The binder covers a largely helical surface of a bacterial DUF1761 domain-containing protein, made up mostly of aromatic and aliphatic side chains with a few polar ones among them. It is a 94-residue minibinder that meets this surface mainly through helices 1 and 3.

Target: MTGINWVAWGAATLSCFVLGGIWYGPLFGRAWMALVGISEQAIQQANMAKIYGTTFVLQAAAAFMLAQAMGPDAHWLLGLHWGLMAGVWVAIAFGVGYLFEQRPFKLWAINAGYNLCSFAVMGTILGAW

Starting binder: SKQAEIMAKAVILITRINELILALADHEENGEPSKEEVVKKAEDVLEGANDWMNALRELKKIASGELKAISEQFIGVGGALHEHFTEVKEAVAN

Structure prediction before any mutation:
């Protein structure tokens, strides 16, 4: 499992935060907050360092696992392909969970869409070098 | 670059699909946005699918081996999405 481009891995990991800011800010942020039921007071009381730190570790692991699945010879379009596949798997897993937890369909759509885009971007970056 | 273009068009397409899904759900639940606005969002999805497929077709013209095979597969996916969302558009319009 040698040959991981650590610069590409770092860029892929960081791209999730840039996309997340756009997705959960101007694009779908208001809809997301209403559907989750999180108030601004709850956000202000949250330990943001813990949340963002834990998210960074999890996204770094996801990017690493995606890089391993792709292999050292992958090109950018194969990376996009693997990324979209991973995003679809996440969307399906969320869908099953949301159904049993009786969570809103619109919330599922927002979160599934983010993950499709996030993994697509990560896969493309990892394959592009 | 071609890489960035194809990636960006995929992201734009997914974004437009998400916007349409939310608009459909809101229209069904409370009547807004209007039927006409939902149809417009469906048309935006179709435009995004065509844009993505056209970029992939340009790549296909110069690609060989696995790159060509994957571009053909993605063009197929784009076509299936275009067909599906054409049906969605027509269902909303009726």
């Amino acid at each position: 499992m040698t040959g991981i481009n650590w610069v590409a891995w770092g860029a892929a990991t960081l791209s999730c935060f840039v996309l997340g800011g756009i997705w959960y800010g101007p694009l779908f942020g208001r809809a997301w907050m209403a559907l989750v039921g999180i108030s601004e007071q709850a956000i202000q009381q949250a330990n943001m360092a813990k949340i963002y730190g834990t998210t960074f570790v999890l996204q770094a692991a996801a990017a690493f696992m995606l890089a391993q699945a792709m292999g050292p010879d992958a090109h950018w379009l194969l990376g996009l392909h693997w990324g979209l596949m991973a995003g679809v798997w996440v969307a399906i897993a969320f869908g099953v969970g949301y159904l049993f937890e009786q969570r809103p369909f619109k919330l599922w759509a927002i979160n599934a869409g983010y993950n499709l885009c996030s993994f697509a971007v990560m896969g493309t970056i990892l394959g592009a070098w | 670059s071609k890489q960035a273009e194809i990636m960006a068009k995929a992201v734009i397409l997914i974004t437009r699909i998400n916007e349409l899904i939310l608009a459909l759900a809101d229209h069904e639940e409370n009547g807004e946005p209007s039927k006409e606005e939902v149809v417009k969002k469906a048309e935006d999805v179709l435009e995004g699918a065509n844009d993505w497929m056209n970029a992939l077709r340009e790549l296909k013209k110069i690609a060989s081996g696995e790159l060509k095979a994957i571009s053909e597969q993605f063009i197929g996916v784009g076509g299936a999405l275009h067909e599906h969302f054409t049906e969605v558009k027509e269902a909303v319009a009726n």

The structures are models, and every effect on binding is a computed estimate that has yet to be tested in the lab. Each mutant is compared with the parent sequence, meaning the best binder so far.

The first mutant, M to L at position 7 in helix 1, scores above the starting binder. Methionine rests against target V121 and T124; leucine keeps both and adds A120. Its branched end probably fits these small side chains more closely. L7 is carried forward.

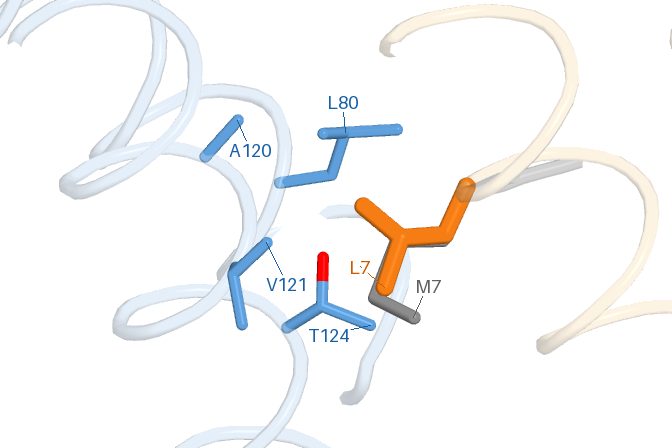
M to L at position 7 beside target A120, V121 and T124, with the old side chain gray, the new one orange and target residues blue. Each close-up shows one of several predicted models, with close polar atoms joined by dashes; some don't hold up in repeat predictions, and the text doesn't count them.

Combining L to Y at position 22 with A to D at position 25 is strongly disfavored by the calculation. In the parent sequence, L22 lies against target F28, K106 and I110, and binder A25 touches that same lysine. The mutant cannot be placed reliably. Either tyrosine's bulk or the cost of burying aspartate could be responsible.

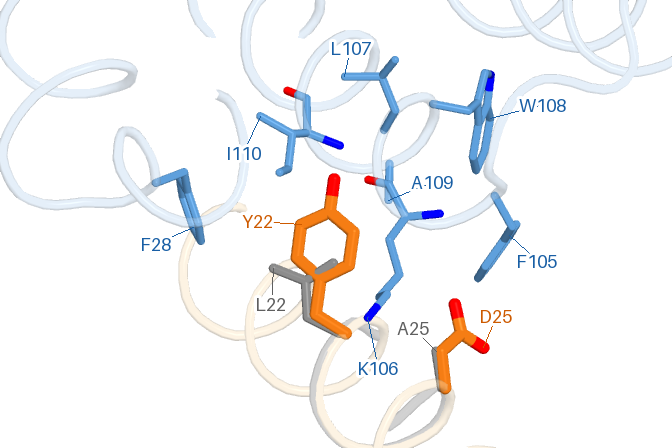
L to Y at position 22 and A to D at position 25, overlaid on the parent pose near target F28, K106 and I110.

Q to Y at position 3 scores below the parent sequence. Both side chains contact target W76 from the start of helix 1, so the contacts do not explain the drop.

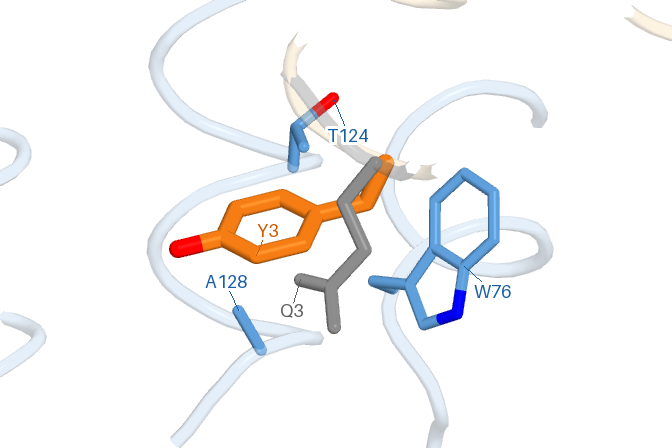
Q to Y at position 3, next to target W76.

With E to D at position 19, the prediction is essentially unchanged, and E19 stays. Glutamate leans on target F28, while the shorter aspartate hardly reaches it, suggesting that this contact contributes little.

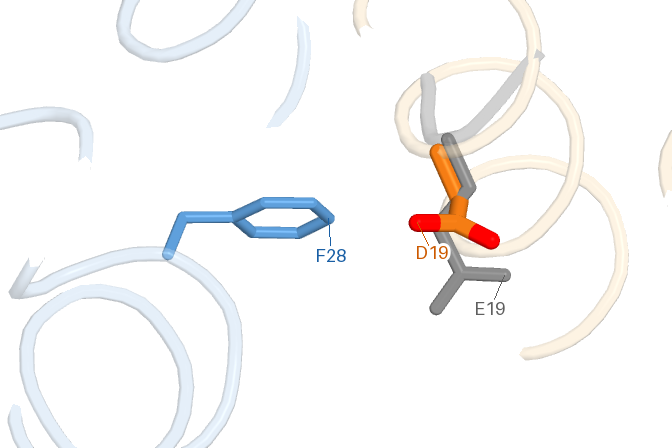
E to D at position 19, beside target F28.

Q to A at position 3 together with S to I at position 71 is expected to help. Alanine still meets target W76, and on helix 3 isoleucine settles against target L77, which serine only grazes. Target H75 loses its hydrogen bond to binder E66 and gains contact with binder L67. A less polar face may suit this patch, though the two changes cannot be separated here. Both are kept.

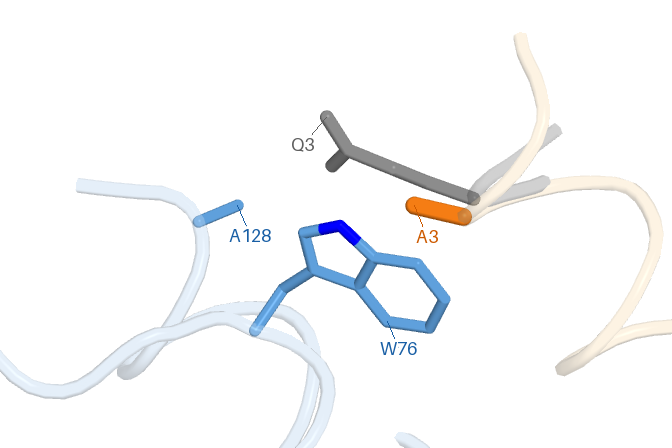
Q to A at position 3, with target W76 and A128.

The calculation favors N to T at position 18 paired with Q to E at position 73. Threonine stays against target W23 and F28 but gives up asparagine's hydrogen bond to the backbone of target A109. Glutamate, like glutamine, hydrogen bonds to target H81. Threonine's methyl group may suit the aromatic rings, or the carboxylate may be a better partner for histidine. Both enter the parent sequence.

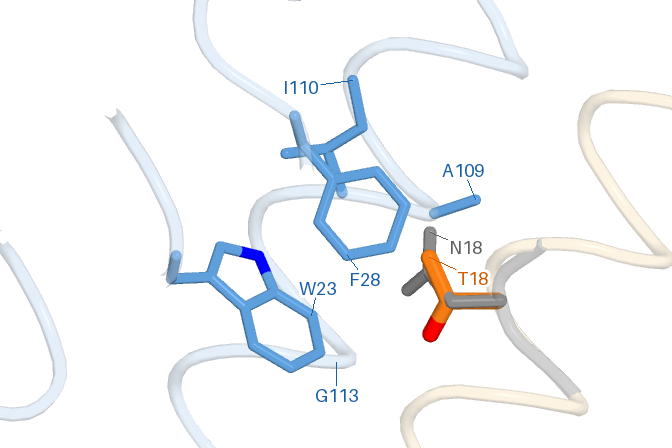
N to T at position 18, near target W23, F28 and A109.

E to T at position 73 is expected to hurt. The hydrogen bond to target H81 disappears, and no lasting contact replaces it. Threonine is probably too short to span the gap, so E73 remains.

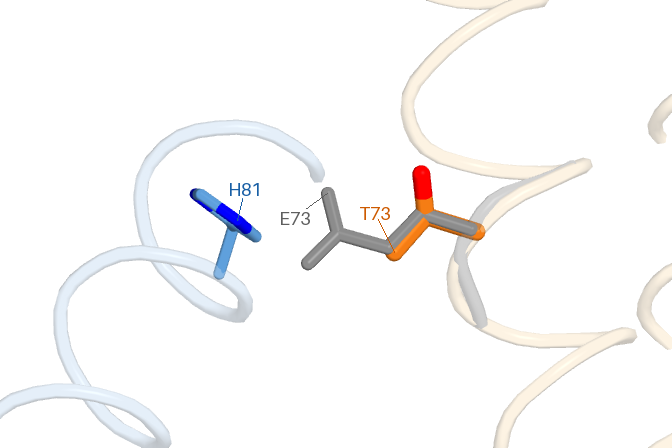
E to T at position 73, with target H81.

A mutant with V to K at position 11 and F to L at position 74 scores far below the parent sequence. Binder V11 sits on target C117, while binder F74 spans target L77, L80, H81 and L84. No dependable pose emerges for the mutant. Burying a charge and shrinking a well-surrounded ring are both plausible costs.

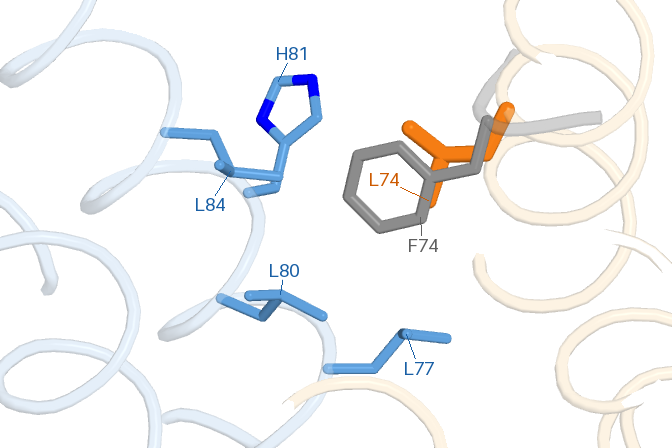
F to L at position 74, overlaid on the parent pose among target L77, L80, H81 and L84.

L to I at position 22 scores about level and is not adopted. Isoleucine retains the contacts with target F28 and I110 but loses K106, which suggests that covering the two hydrophobic residues is this position's main job.

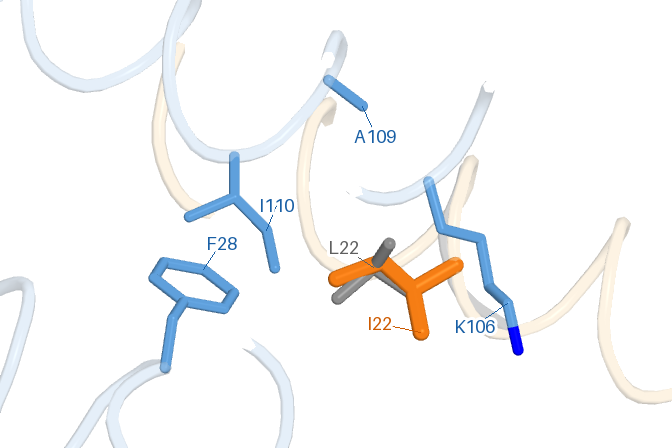
L to I at position 22, near target F28, K106 and I110.

Changing L to Q at position 67 and I to T at position 71 makes little difference to the calculation. Glutamine preserves leucine's contacts with target H75 and L77, threonine only brushes target L77, and binder E66 regains its hydrogen bond to the histidine. These effects may be small or may cancel. The parent sequence stands.

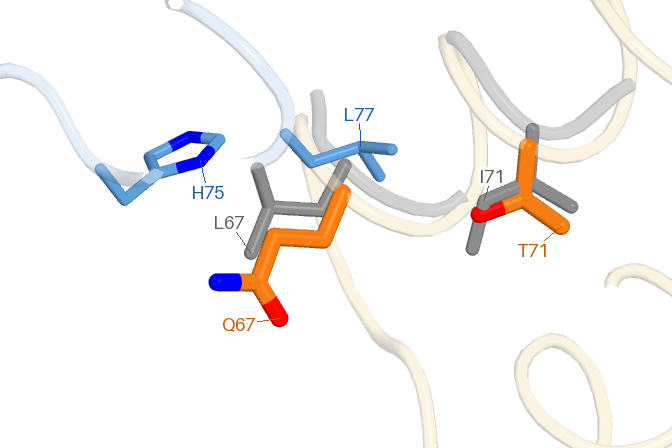
L to Q at position 67 and I to T at position 71, beside target H75 and L77.

T to W at position 18 plus I to M at position 70 is expected to hurt badly. In the parent sequence, T18 tucks against target W23 and F28, and binder I70 against target L77, L78 and H81. The mutant's placement is uncertain. Tryptophan may be too large for its site, but flexible methionine could also replace isoleucine poorly.

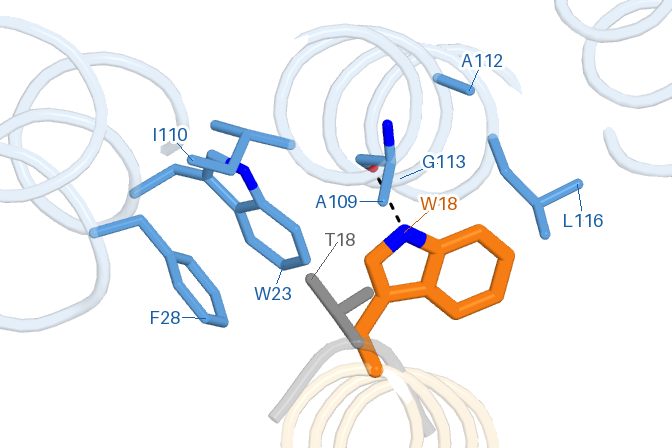
T to W at position 18, among target W23, F28, A109 and G113.

E to I at position 19 with L to Q at position 67 comes out roughly neutral, and neither is kept. Isoleucine touches target F28 as glutamate does, while glutamine holds on to target L77 but loses H75. A hydrophobic side chain at position 19 brings no evident benefit in this pairing.

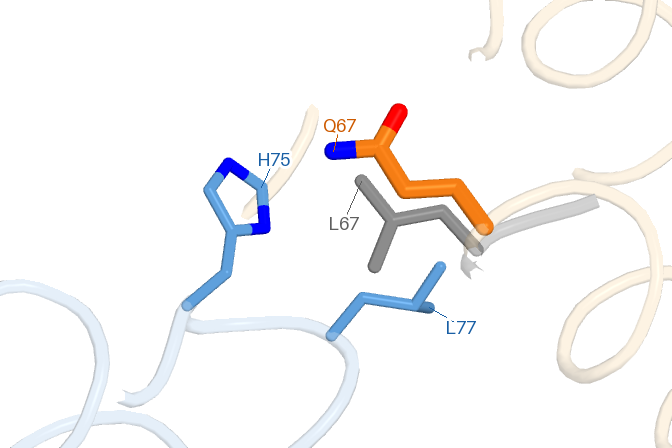
L to Q at position 67, with target H75 and L77.

Pairing E to H at position 19 with L to N at position 67 scores on a par with the parent sequence, which is retained. Histidine maintains the contact with target F28. Asparagine touches target H75 and L77 and adds a hydrogen bond to the former, perhaps only repaying the cost of taking these polar groups out of water.

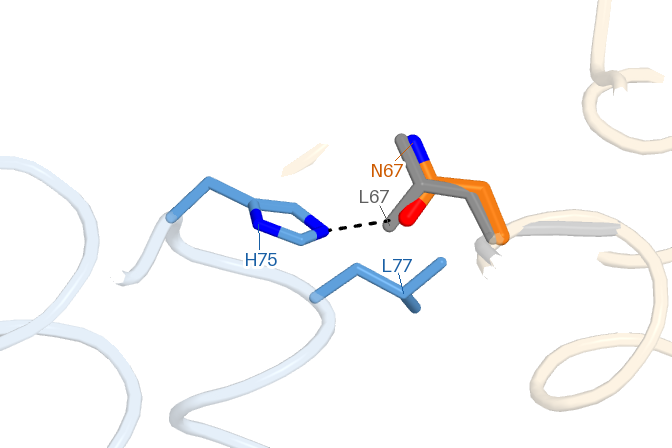
L to N at position 67, near target H75 and L77.

L to I at position 7 combined with V to T at position 11 is disfavored by the calculation. The partners stay the same: target A120, V121 and T124 for position 7, and target C117 for position 11. The cause may be subtler, such as isoleucine's different branching or threonine's hydroxyl in a nonpolar spot.

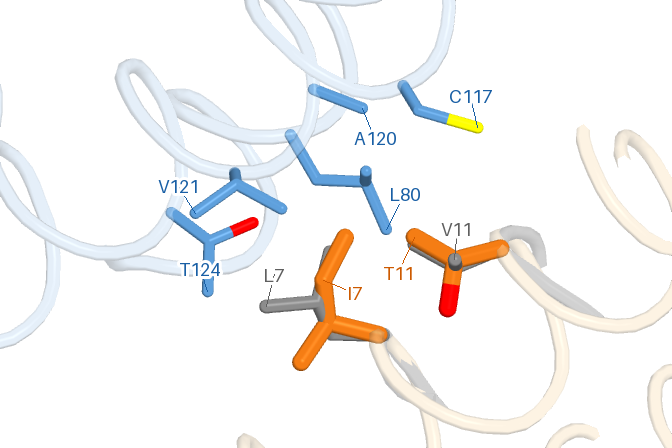
L to I at position 7 and V to T at position 11, along target C117, A120, V121 and T124.

The next mutant carries K to P at position 2, I to L at position 21, L to F at position 59 and I to S at position 71, and it scores above the parent sequence. Proline, generally tolerated at the start of a helix, rests on target W76, which lysine scarcely touches. Leucine keeps isoleucine's contacts with target F105 and A109. From helix 2, phenylalanine reaches target L77 as well as W76, while serine largely lets go of target L77 and binder L67 loses it. Binder A25 and D26 gain packing against target F105 and K106, respectively. Fuller coverage of the tryptophan may explain the gain, but no single change is isolated. All four are carried forward.

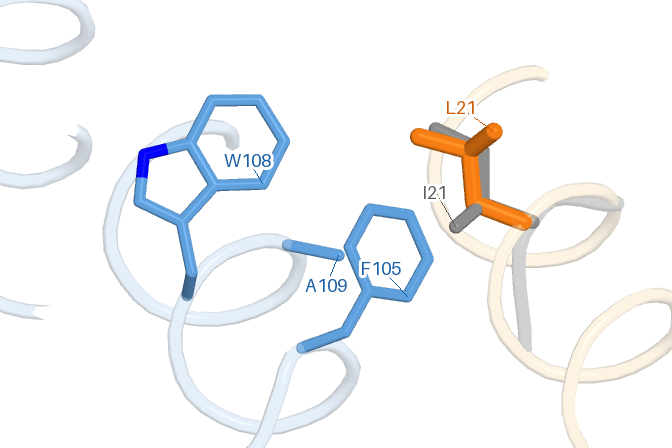
I to L at position 21, beside target F105, W108 and A109.

Together, I to Y at position 6, F to S at position 59, L to N at position 67 and F to E at position 74 score far below the parent sequence. Tyrosine extends from target W76 to L77 and L80, and asparagine gains target L77 and a hydrogen bond to target H75. However, serine loses target W76 and L77. Glutamate trades all of binder F74's packing for a hydrogen bond to target H81, while binder E73 loses its own. Removing two rings and placing a charge among leucines probably outweighs the additions.

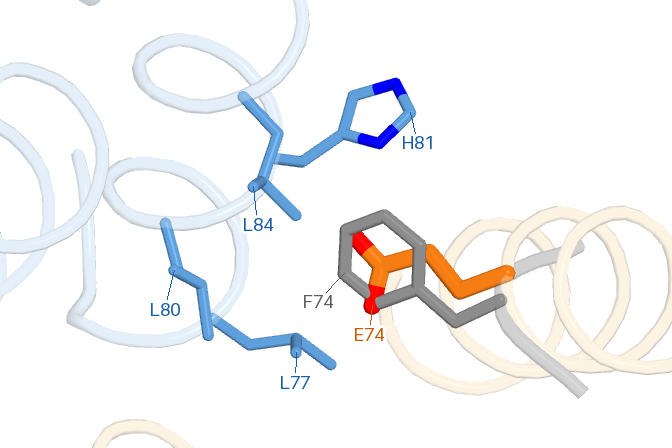
F to E at position 74, among target L77, L80, H81 and L84.

The best design overall differs from the start by P2, A3, L7, T18, L21, F59 and E73, with position 71 back at serine. It scores far above the starting binder, and its interface is predicted with confidence.

Final binder: SPAAEILAKAVILITRITELLLALADHEENGEPSKEEVVKKAEDVLEGANDWMNALREFKKIASGELKAISEEFIGVGGALHEHFTEVKEAVAN

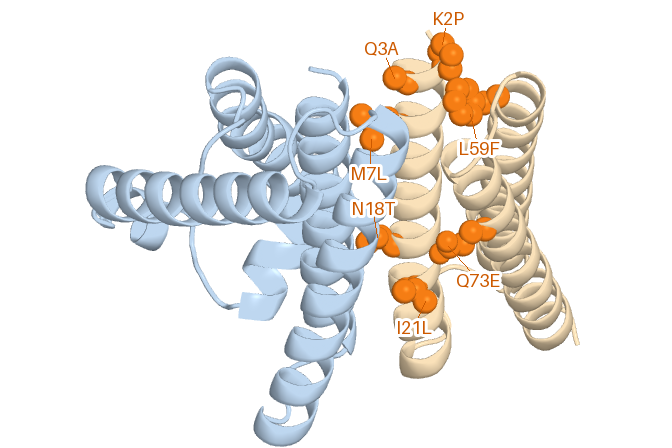
The final complex, with the target pale blue, the binder pale orange and side chains that differ from the start as orange spheres.

Against this target, the predictions favor a closely fitted, mostly nonpolar face. On helix 1, that means leucine at position 7 against target A120, V121 and T124, and aliphatic side chains at 11 and 14 over target C117, although 14 is never varied. Farther along, the preferred design has compact threonine at 18 and leucine-sized side chains at 21 and 22, with binder D26 forming a salt bridge to target K106.

Around target W76 and the neighboring leucines, the models favor binder P2, A3, I6 and I70 along with aromatic rings at 59 and 74. Position 73 does best with a polar side chain long enough to reach target H81, whereas 19 and 67 tolerate varied chemistry. The calculation argues against tyrosine at 3 and threonine at 73. On the less direct evidence of combined changes, it also argues against large aromatics at 18 or 22, charges at 11, 25 or 74, and giving up hydrophobic packing for hydrogen bonds.